Researcher: The target is a universal stress protein from Aciditerrimonas ferrireducens.

Target sequence: MFDRVVVGTDGSERARRAVDLAAEVARRFGAALELVTVVPERDAIGVVGASVAVADPTGSTALRKAAALEALEALAKELSGLEVRCHVESGSAAEGILKVAEAVGADCIVVGNRGMTGARRVLGSVPATVAHHAPCHVLVAKTDSD

Starting antibody Fv, each chain numbered sequentially: VH: EVQLEQSGAELMKPGASVKISCKATGYNIKYGAIEWIKQRPGHSLEWIGEIIVLLDKKYYNEKVKGKVTFTADASSNTAYMQLSSLTSEDSAVYYCARNIRNQGYWGQGTTLTVSS VL: DIELTQSPATLSVTPGDSVSLSCRASQSIGRNLHWYQQKSHESPRLLIKYTSRSLSGIPSRFSGSGSGTDFTLSINSVETEDFGVYFCQQYHHNSYTFGGGTKLDIK

A model of the two together, with the target as the first chain:
């Protein structure tokens, strides 16, 4: 059924449950797995005070992307027996996940039922947006700790 | 029907550069990776790398880093591989291929000969 | 890096013979191994993906088996069109690796 599965992760333990589900789906169907992390464009340091921290705002994004890629590659090594490729995008999480899915020709996208940024979030604009716009099947992983 | 048509054979001198083209028909190269593979006579297939055009992402085998550059022109539906600083070790047949994990569509190959 | 070792390097057979081609990975790759055929003066063609899944249009005499580190391509009753070189291939951690090939020759 599936040959190429995309899964988004922010690196949290909650997101790891979605990755583990996607990996199991990929193993069962003999699919390749595409890991995606989307980092924000904004440089948090550049917001504080009158400091001129915009000399290279793409440089700050590039550093966050490099760190995210290193984390994804470490995660990929833990996913034995799978063909895994890692993607780091910037901007909106839903848009980044959808763009990767289209670019690689995914036939399944796995997303968690909640986004995790900082403390607490209201459930689900990322999975809702992905499900609405996806070019393929979407699997919403239950990542709640209950 | 998916087809990949490569540019013709090249005879080059050491130190020169060459650009090999791979024109796709039957699909849009913005979607899915284009793979590049080298095959020297008497040797196995060697993966050179890939380009994912929509993401503007290029992945190179570490063995060819600095020698190879991938580009693409979405308007002509064509991918390119440039090899620089040619040596006799670069004499090979070069293939482009789409999604070699799945359908495995391959170009016909481009023979590159580097001789003094 | 994962290495794929194919054996034998050359296999000489008469049409109608049944043969098995071996591919061994330097570490476990699960079932993530693919088989290609390359006939003389042609580009490679994917035959079998994920150890044992034949692609559409591949003759049923081709079959694959194995897991972990040891994989086999079997050809039941070789036909004259089957002569050529067979490669195994895997993808792991941003790297495609091909085996050295087994040449299937007419005896």
């Amino acid at each position: 059924m599936f040959d190429r599965v995309v899964v988004g992760t922010d690196g949290s333990e909650r997101a790891r449950r979605a990755v583990d589900l996607a990996a199991e789906v990929a193993r069962r169907f003999g699919a390749a797995l595409e890991l995606v992390t989307v980092v924000p464009e904004r440089d948090a340091i550049g917001v504080v005070g009158a400091s001129v921290a915009v000399a290279d705002p793409t440089g700050s994004t590039a550093l966050r992307k490099a760190a995210a890629l290193e984390a994804l590659e470490a995660l990929a090594k833990e996913l034995s027996g799978l063909e895994v490729r890692c993607h780091v995008e910037s901007g909106s999480a839903a848009e980044g996940i959808l763009k990767v899915a289209e670019a690689v020709g995914a036939d399944c996208i796995v997303v968690g039922n909640r986004g995790m940024t900082g403390a607490r979030r209201v459930l689900g604009s990322v999975p809702a947006t992905v499900a609405h716009h996806a070019p393929c099947h979407v699997l919403v992983a239950k990542t709640d700790s209950d | 029907e998916v087809q990949l048509e490569q540019s013709g054979a090249e005879l080059m001198k050491p130190g020169a550069s060459v650009k090999i083209s791979c024109k796709a028909t039957g699909y849009n190269i913005k979607y899915g990776a284009i793979e590049w593979i080298k095959q020297r006579p008497g040797h196995s297939l060697e993966w050179i790398g890939e380009i994912i055009v929509l993401l503007d992402k290029k992945y190179y085998n570490e063995k060819v880093k600095g020698k190879v550059t991938f580009t693409a022109d979405a308007s002509s539906n064509t991918a390119y591989m440039q090899l620089s600083s040619l040596t006799s070790e670069d004499s090979a047949v070069y293939y482009c291929a789409r999604n070699i994990r799945n359908q495995g569509y391959w170009g016909q190959g481009t023979t590159l000969t580097v001789s003094s | 890096d994962i290495e794929l070792t194919q054996s034998p390097a050359t296999l000489s057979v008469t049409p109608g013979d049944s043969v098995s081609l071996s591919c061994r990975a330097s570490q476990s790759i699960g079932r993530n191994l693919h088989w290609y055929q390359q006939k003389s003066h042609e580009s490679p063609r994917l035959l079998i993906k994920y150890t044992s899944r034949s692609l559409s249009g591949i003759p049923s005499r081709f079959s694959g088996s194995g897991s972990g580190t040891d994989f086999t391509l079997s050809i039941n009753s070789v036909e004259t069109e089957d002569f050529g070189v067979y490669f195994c291939q895997q993808y792991h951690h941003n790297s495609y690796t091909f085996g050295g090939g087994t040449k299937l020759d007419i005896k």

Modeller: Nothing here is measured in a lab; every structure and outcome is a computer prediction.

Researcher: Where does the heavy-chain (HC) swap L55Y stand against the starting design, our template, in predicted binding?

Modeller: Far behind. HC Leu55, in CDR-H2, rests against the target's Lys99, Val100 and Ala103. With tyrosine, no reliable complex emerges, perhaps because the ring is too bulky for that helix surface.

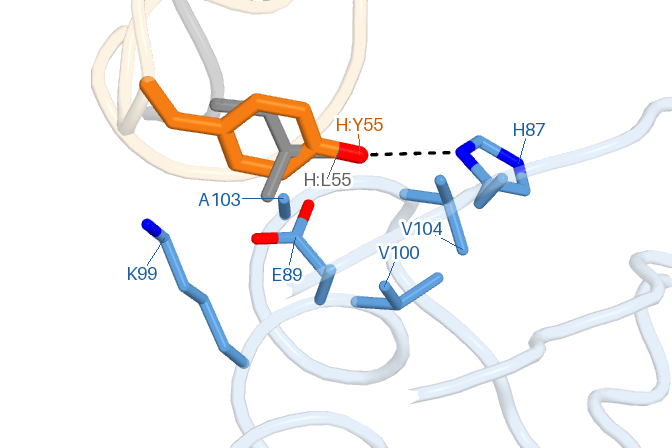
HC L55Y near target Lys99, Val100 and Ala103, with the old side chain gray, the new one orange and target residues blue. Each close-up shows one of several predicted models, with close polar atoms joined by dashes; the text follows the consensus of the predictions, so the two can differ.

Researcher: Does HC L55V, with Y91F in the light chain (LC), favour binding or disfavour it?

Modeller: It strongly disfavours it in the prediction, again leaving no trustworthy arrangement. Valine shortens the reach toward that helix, while phenylalanine removes the hydroxyl from LC Tyr91, which lies against target Glu83. Either could be responsible.

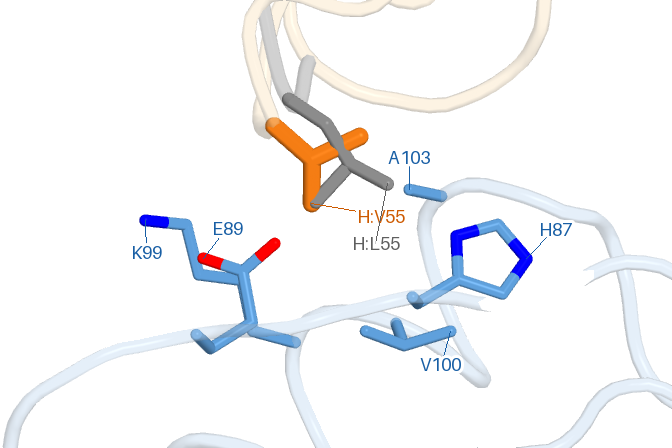
HC L55V beside target Lys99, Val100 and Ala103.

Researcher: Does binding survive HC Y31R intact?

Modeller: Yes, and it is predicted to improve. The CDR-H1 tyrosine only leans on target Glu102. Arginine keeps that contact and adds a salt bridge, which probably explains the gain. LC Asn32 also picks up target Gly81, Leu82 and Glu83. This becomes the template.

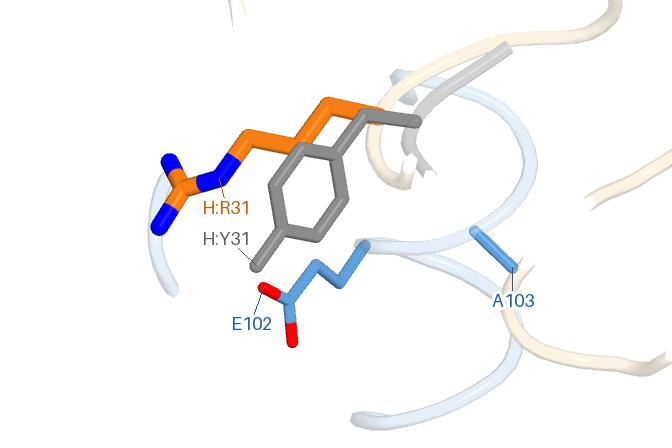
HC Y31R beside target Glu102 and Ala103.

Researcher: Is HC K30N / LC N32T likely to make the binder stickier?

Modeller: Yes, likely stickier. HC position 30 only grazes target Glu102 and Ala103, before and after. LC Thr32 stays against target Leu82 and Glu83 but loses asparagine's hydrogen bond to the Gly81 backbone. Elsewhere, HC Asn102 gains one to target Arg4. The contacts don't clearly explain the improvement, but both swaps carry forward.

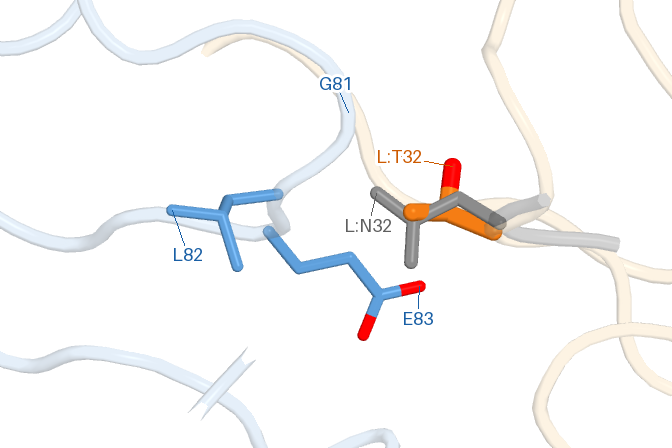
LC N32T beside target Gly81, Leu82 and Glu83.

Researcher: Where does the candidate HC N30T/R31K/L54V/Y59F stand against the template?

Modeller: Far behind in predicted binding. HC Lys31 loses the salt bridge to target Glu102, and HC Val54 keeps Ala103 but no longer reaches Lys99 or Glu102. HC Thr30 has no lasting contact, while HC Phe59 settles against target Arg85. The weakened hold on the helix is a plausible cause, though no swap is isolated.

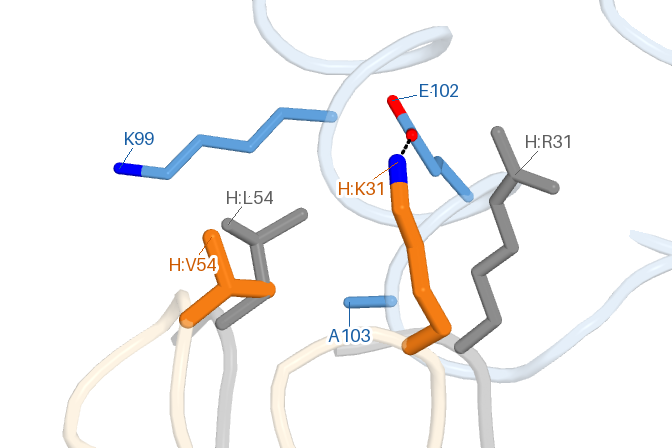
HC L54V/R31K near target Lys99, Glu102 and Ala103.

Researcher: Does HC I100G/G104K / LC G30D/S95V favour binding?

Modeller: It favours it, by prediction. LC Asp30, in CDR-L1, hydrogen-bonds to the backbone of target Gly81, where glycine made no lasting contact. HC Gly100 just brushes target Asp3, and HC Lys104 and LC Val95 hold nothing steadily. HC Ile52 gains target Arg85 and Val104, while HC Arg101 loses its salt bridge to Glu83. Credit belongs to the set, which becomes the template.

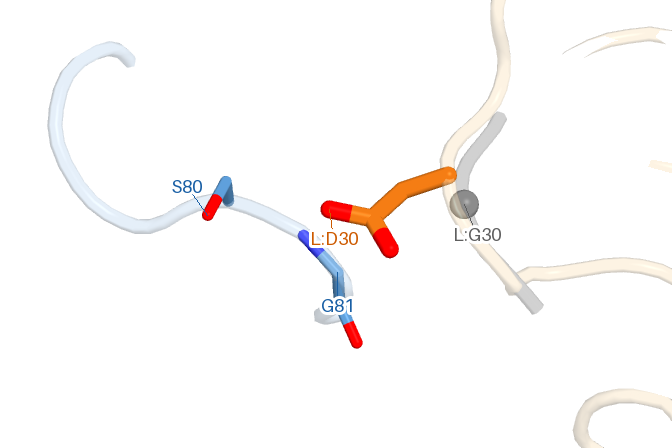
LC G30D beside target Ser80 and Gly81.

Researcher: Does binding survive HC I52D / LC Y50L/R53N/Y91N intact?

Modeller: No, it is predicted to weaken sharply, with no dependable complex. HC Ile52 covers target Arg85, Ala103 and Val104, a largely nonpolar spot that probably suits aspartate poorly. LC Tyr50 and Tyr91 both lie against target Glu83, and LC Arg53 against Phe29 and Gly30. Shrinking them together may remove too much surface.

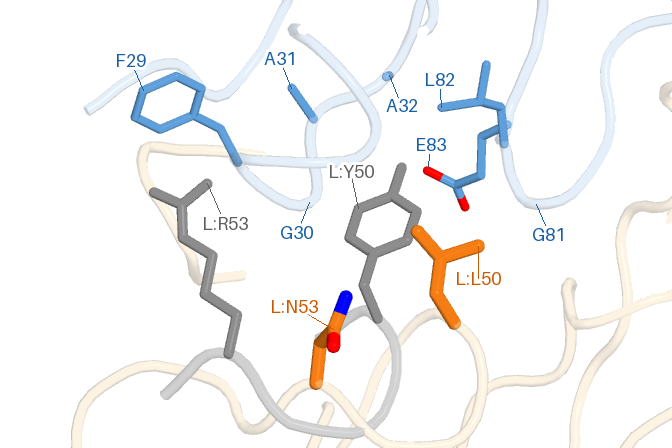
LC Y50L/R53N near target Phe29, Gly30, Ala31 and Glu83.

Researcher: Is LC R53M/Y91R likely to make it stickier?

Modeller: No, likely unchanged. LC Met53 covers target Phe29 and Gly30 as arginine does, suggesting that charge is dispensable there. LC Arg91 trades a hydrogen bond to the target's Val84 backbone for a salt bridge with Glu83, while LC His34 loses its bond to Glu83. These may cancel out. The template stays.

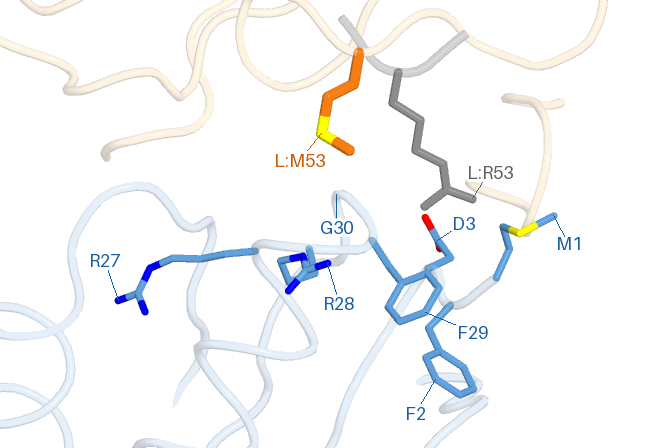
LC R53M beside target Phe29 and Gly30.

Researcher: Where does HC Y59R stand?

Modeller: Level with the template in predicted binding, so it isn't kept. Both side chains lie against target Arg85. Arginine brings like charges together, but nearby HC Glu50 moves closer to Arg85 and may offset the repulsion.

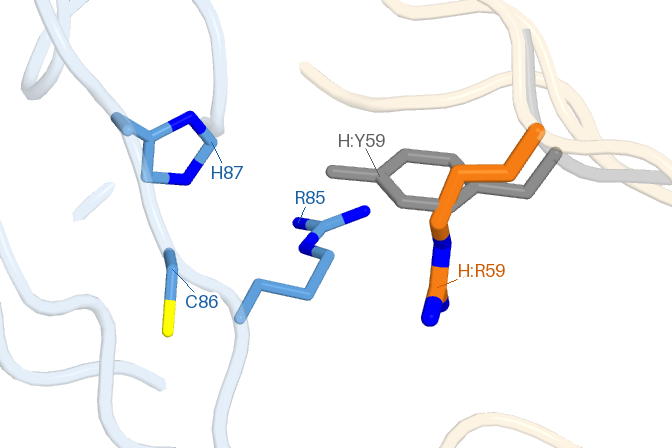
HC Y59R beside target Arg85, Cys86 and His87.

Researcher: Does HC L54E/K57N favour binding or disfavour it?

Modeller: The prediction disfavours it. HC Glu54 keeps target Ala103 but loses Glu102, whose charge may repel it. HC Asn57 still hydrogen-bonds to target His87, but lacks lysine's packing there and its bond to the Cys86 backbone, perhaps for want of length. Either could matter.

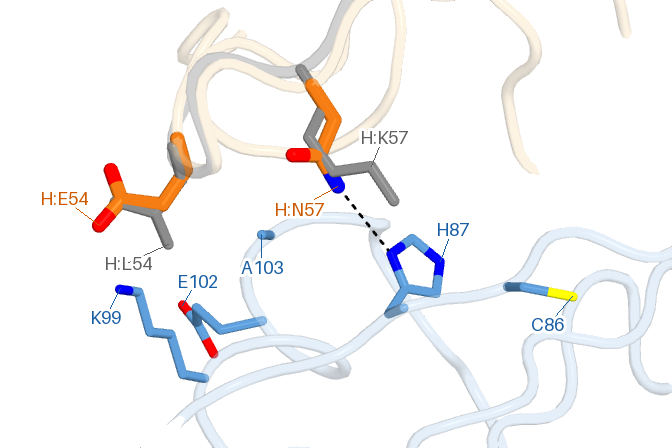
HC L54E/K57N near target Cys86, His87, Glu102 and Ala103.

Researcher: Does binding survive LC D30Y intact?

Modeller: Yes, it is predicted to stay about the same. Tyrosine gives up the hydrogen bond to target Gly81 and instead lies across Ser80 and Gly81. This loop seems to accept either kind of contact. The template keeps aspartate.

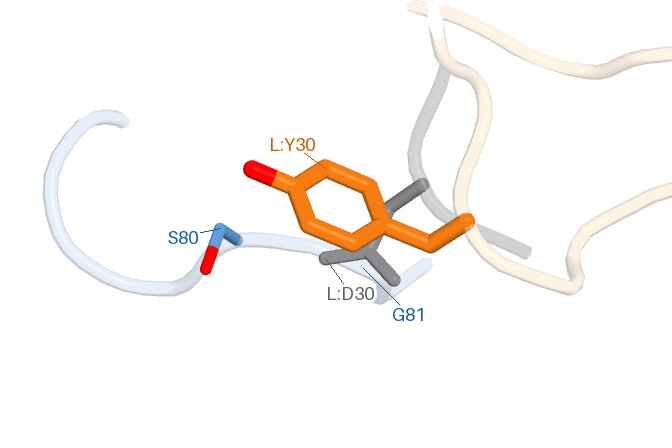
LC D30Y beside target Ser80 and Gly81.

Researcher: Is HC G32N/I52K/R101K / LC Y50L likely to make it stickier?

Modeller: No, likely far less sticky. HC Lys52 puts positive charge beside target Arg85, and the salt bridge from HC Glu50 to Arg85 disappears. LC Leu50 keeps target Gly30 but loses Ala31 and Glu83. HC Asn32 retains its backbone bond to target Ala103, and HC Lys101 gains a salt bridge to Asp107, evidently without compensating. I suspect HC position 52 or LC position 50, though neither changes alone.

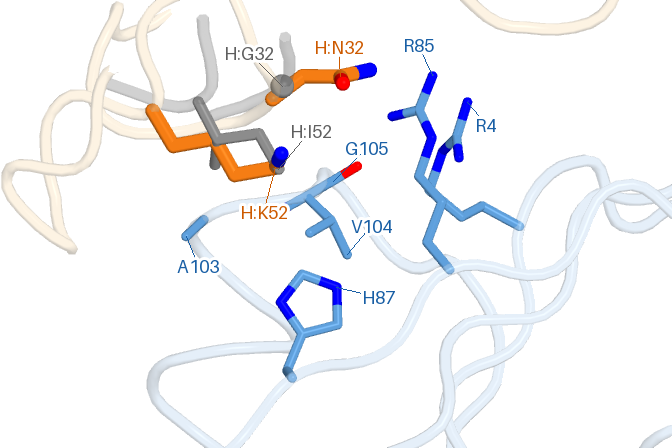
HC I52K/G32N near target Arg85, His87, Ala103 and Val104.

Researcher: Where does HC R31N / LC H93W stand?

Modeller: Level in predicted binding, so the template stays. HC Asn31 replaces the salt bridge to target Glu102 with a hydrogen bond to its backbone. LC Trp93 keeps histidine's contact with target Lys77 and adds Ala76. Either asparagine is an adequate polar partner, or tryptophan makes up a loss.

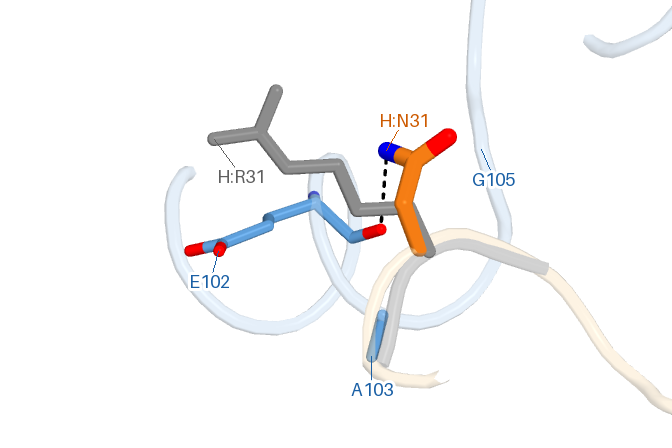
HC R31N beside target Glu102, Ala103 and Gly105.

Researcher: Does HC A33W favour binding?

Modeller: It disfavours it in the prediction. HC Ala33 sits just at the edge of contact with target Arg85 and Ala103. Tryptophan reaches target Arg4, but HC Ile52 and Tyr59 both come off Arg85. The large ring probably disturbs its neighbours' fit.

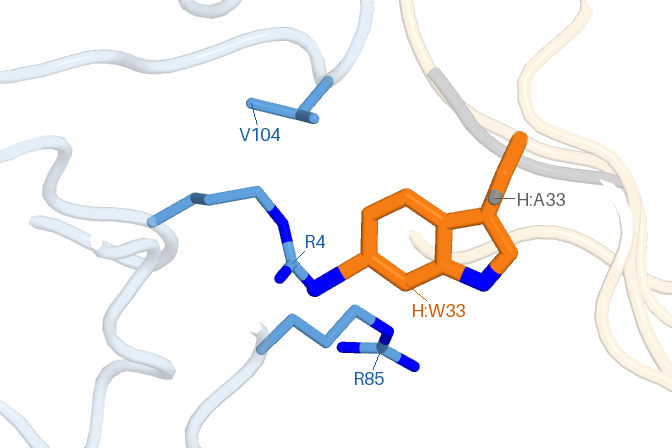
HC A33W near target Arg4, Arg85 and Val104.

Researcher: Does binding survive HC L54G / LC T32A/T51A/R53F intact?

Modeller: Yes, it is predicted to hold about level. HC Gly54 gives up most of leucine's helix contact, LC Ala32 keeps target Gly81 but loses Leu82, and LC position 51 has no steady contact either way. LC Phe53 adds target Arg28 to Phe29 and Gly30, and LC Asp30 gains Ser80, possibly balancing the losses. The template stays.

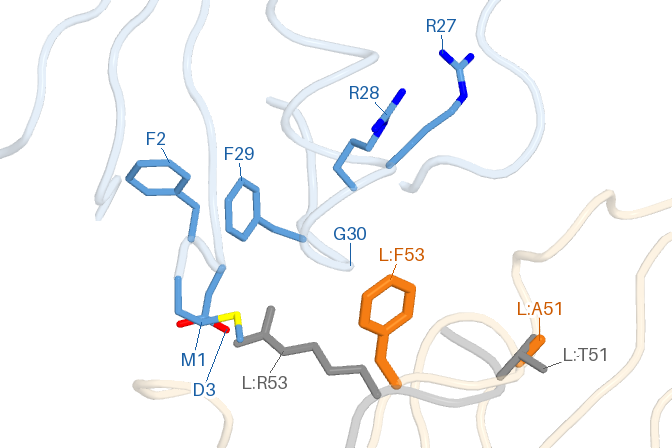
LC R53F/T51A near target Arg28, Phe29 and Gly30.

Researcher: Is HC R31Y/K57Q likely to make it stickier?

Modeller: No, likely less sticky. HC Gln57 reproduces lysine's contacts with target Cys86 and His87, whereas HC Tyr31 loses the salt bridge to Glu102. That reverses an earlier gain, so position 31 is the likelier cause.

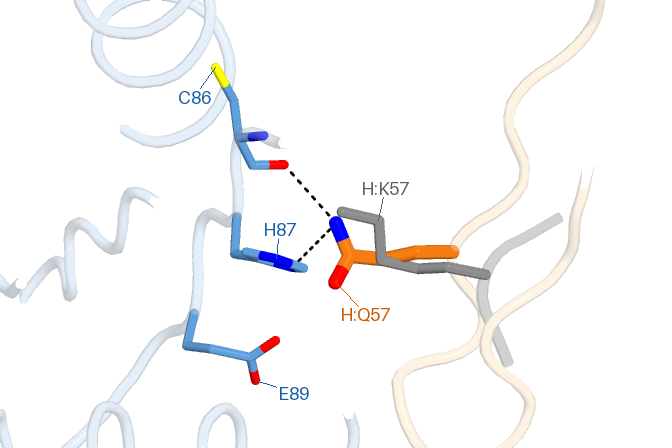
HC K57Q beside target Cys86, His87 and Glu89.

Researcher: Which design is best overall?

Modeller: The template carrying HC K30N/Y31R/I100G/G104K / LC G30D/N32T/S95V. Its predicted binding is far better than the start's, and its modelled interface is confident.

Final sequence: VH: EVQLEQSGAELMKPGASVKISCKATGYNINRGAIEWIKQRPGHSLEWIGEIIVLLDKKYYNEKVKGKVTFTADASSNTAYMQLSSLTSEDSAVYYCARNGRNQKYWGQGTTLTVSS VL: DIELTQSPATLSVTPGDSVSLSCRASQSIDRTLHWYQQKSHESPRLLIKYTSRSLSGIPSRFSGSGSGTDFTLSINSVETEDFGVYFCQQYHHNVYTFGGGTKLDIK

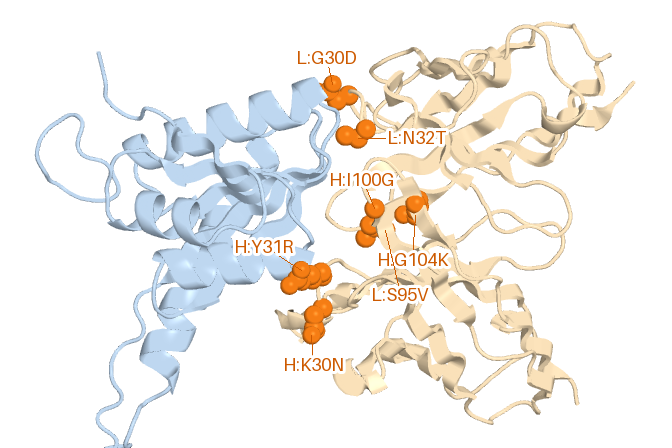
The final complex, with the target pale blue, the binder pale orange and side chains that differ from the start as orange spheres.

Researcher: What does this target want from a binder?

Modeller: Along the target helix from Lys99 to Val104, the predictions favour a polar partner for Glu102 at HC position 31, with arginine best supported. HC Gly32 bonds backbone to backbone with target Ala103, and aliphatic HC Ile52 and Leu55 cover the helix. HC Leu54 adds contact but seems less essential.

On the neighbouring target strand, they favour HC Glu50 pairing with Arg85 and a long hydrogen-bond donor at HC position 57 for Cys86 and His87. Target Glu83 is met by LC His34, Tyr50, Tyr91 and Tyr96, and Asp3 by LC Lys49 and HC Asn102. The edges are more forgiving: LC position 30 takes aspartate or tyrosine, and LC position 53 takes arginine, methionine or phenylalanine.

The predictions argue against large aromatics at HC positions 33 and 55, and against tyrosine at HC position 31. On weaker evidence from combined swaps, they also disfavour charge at HC position 52, leucine at LC position 50, and shortening HC Leu55 or Lys57.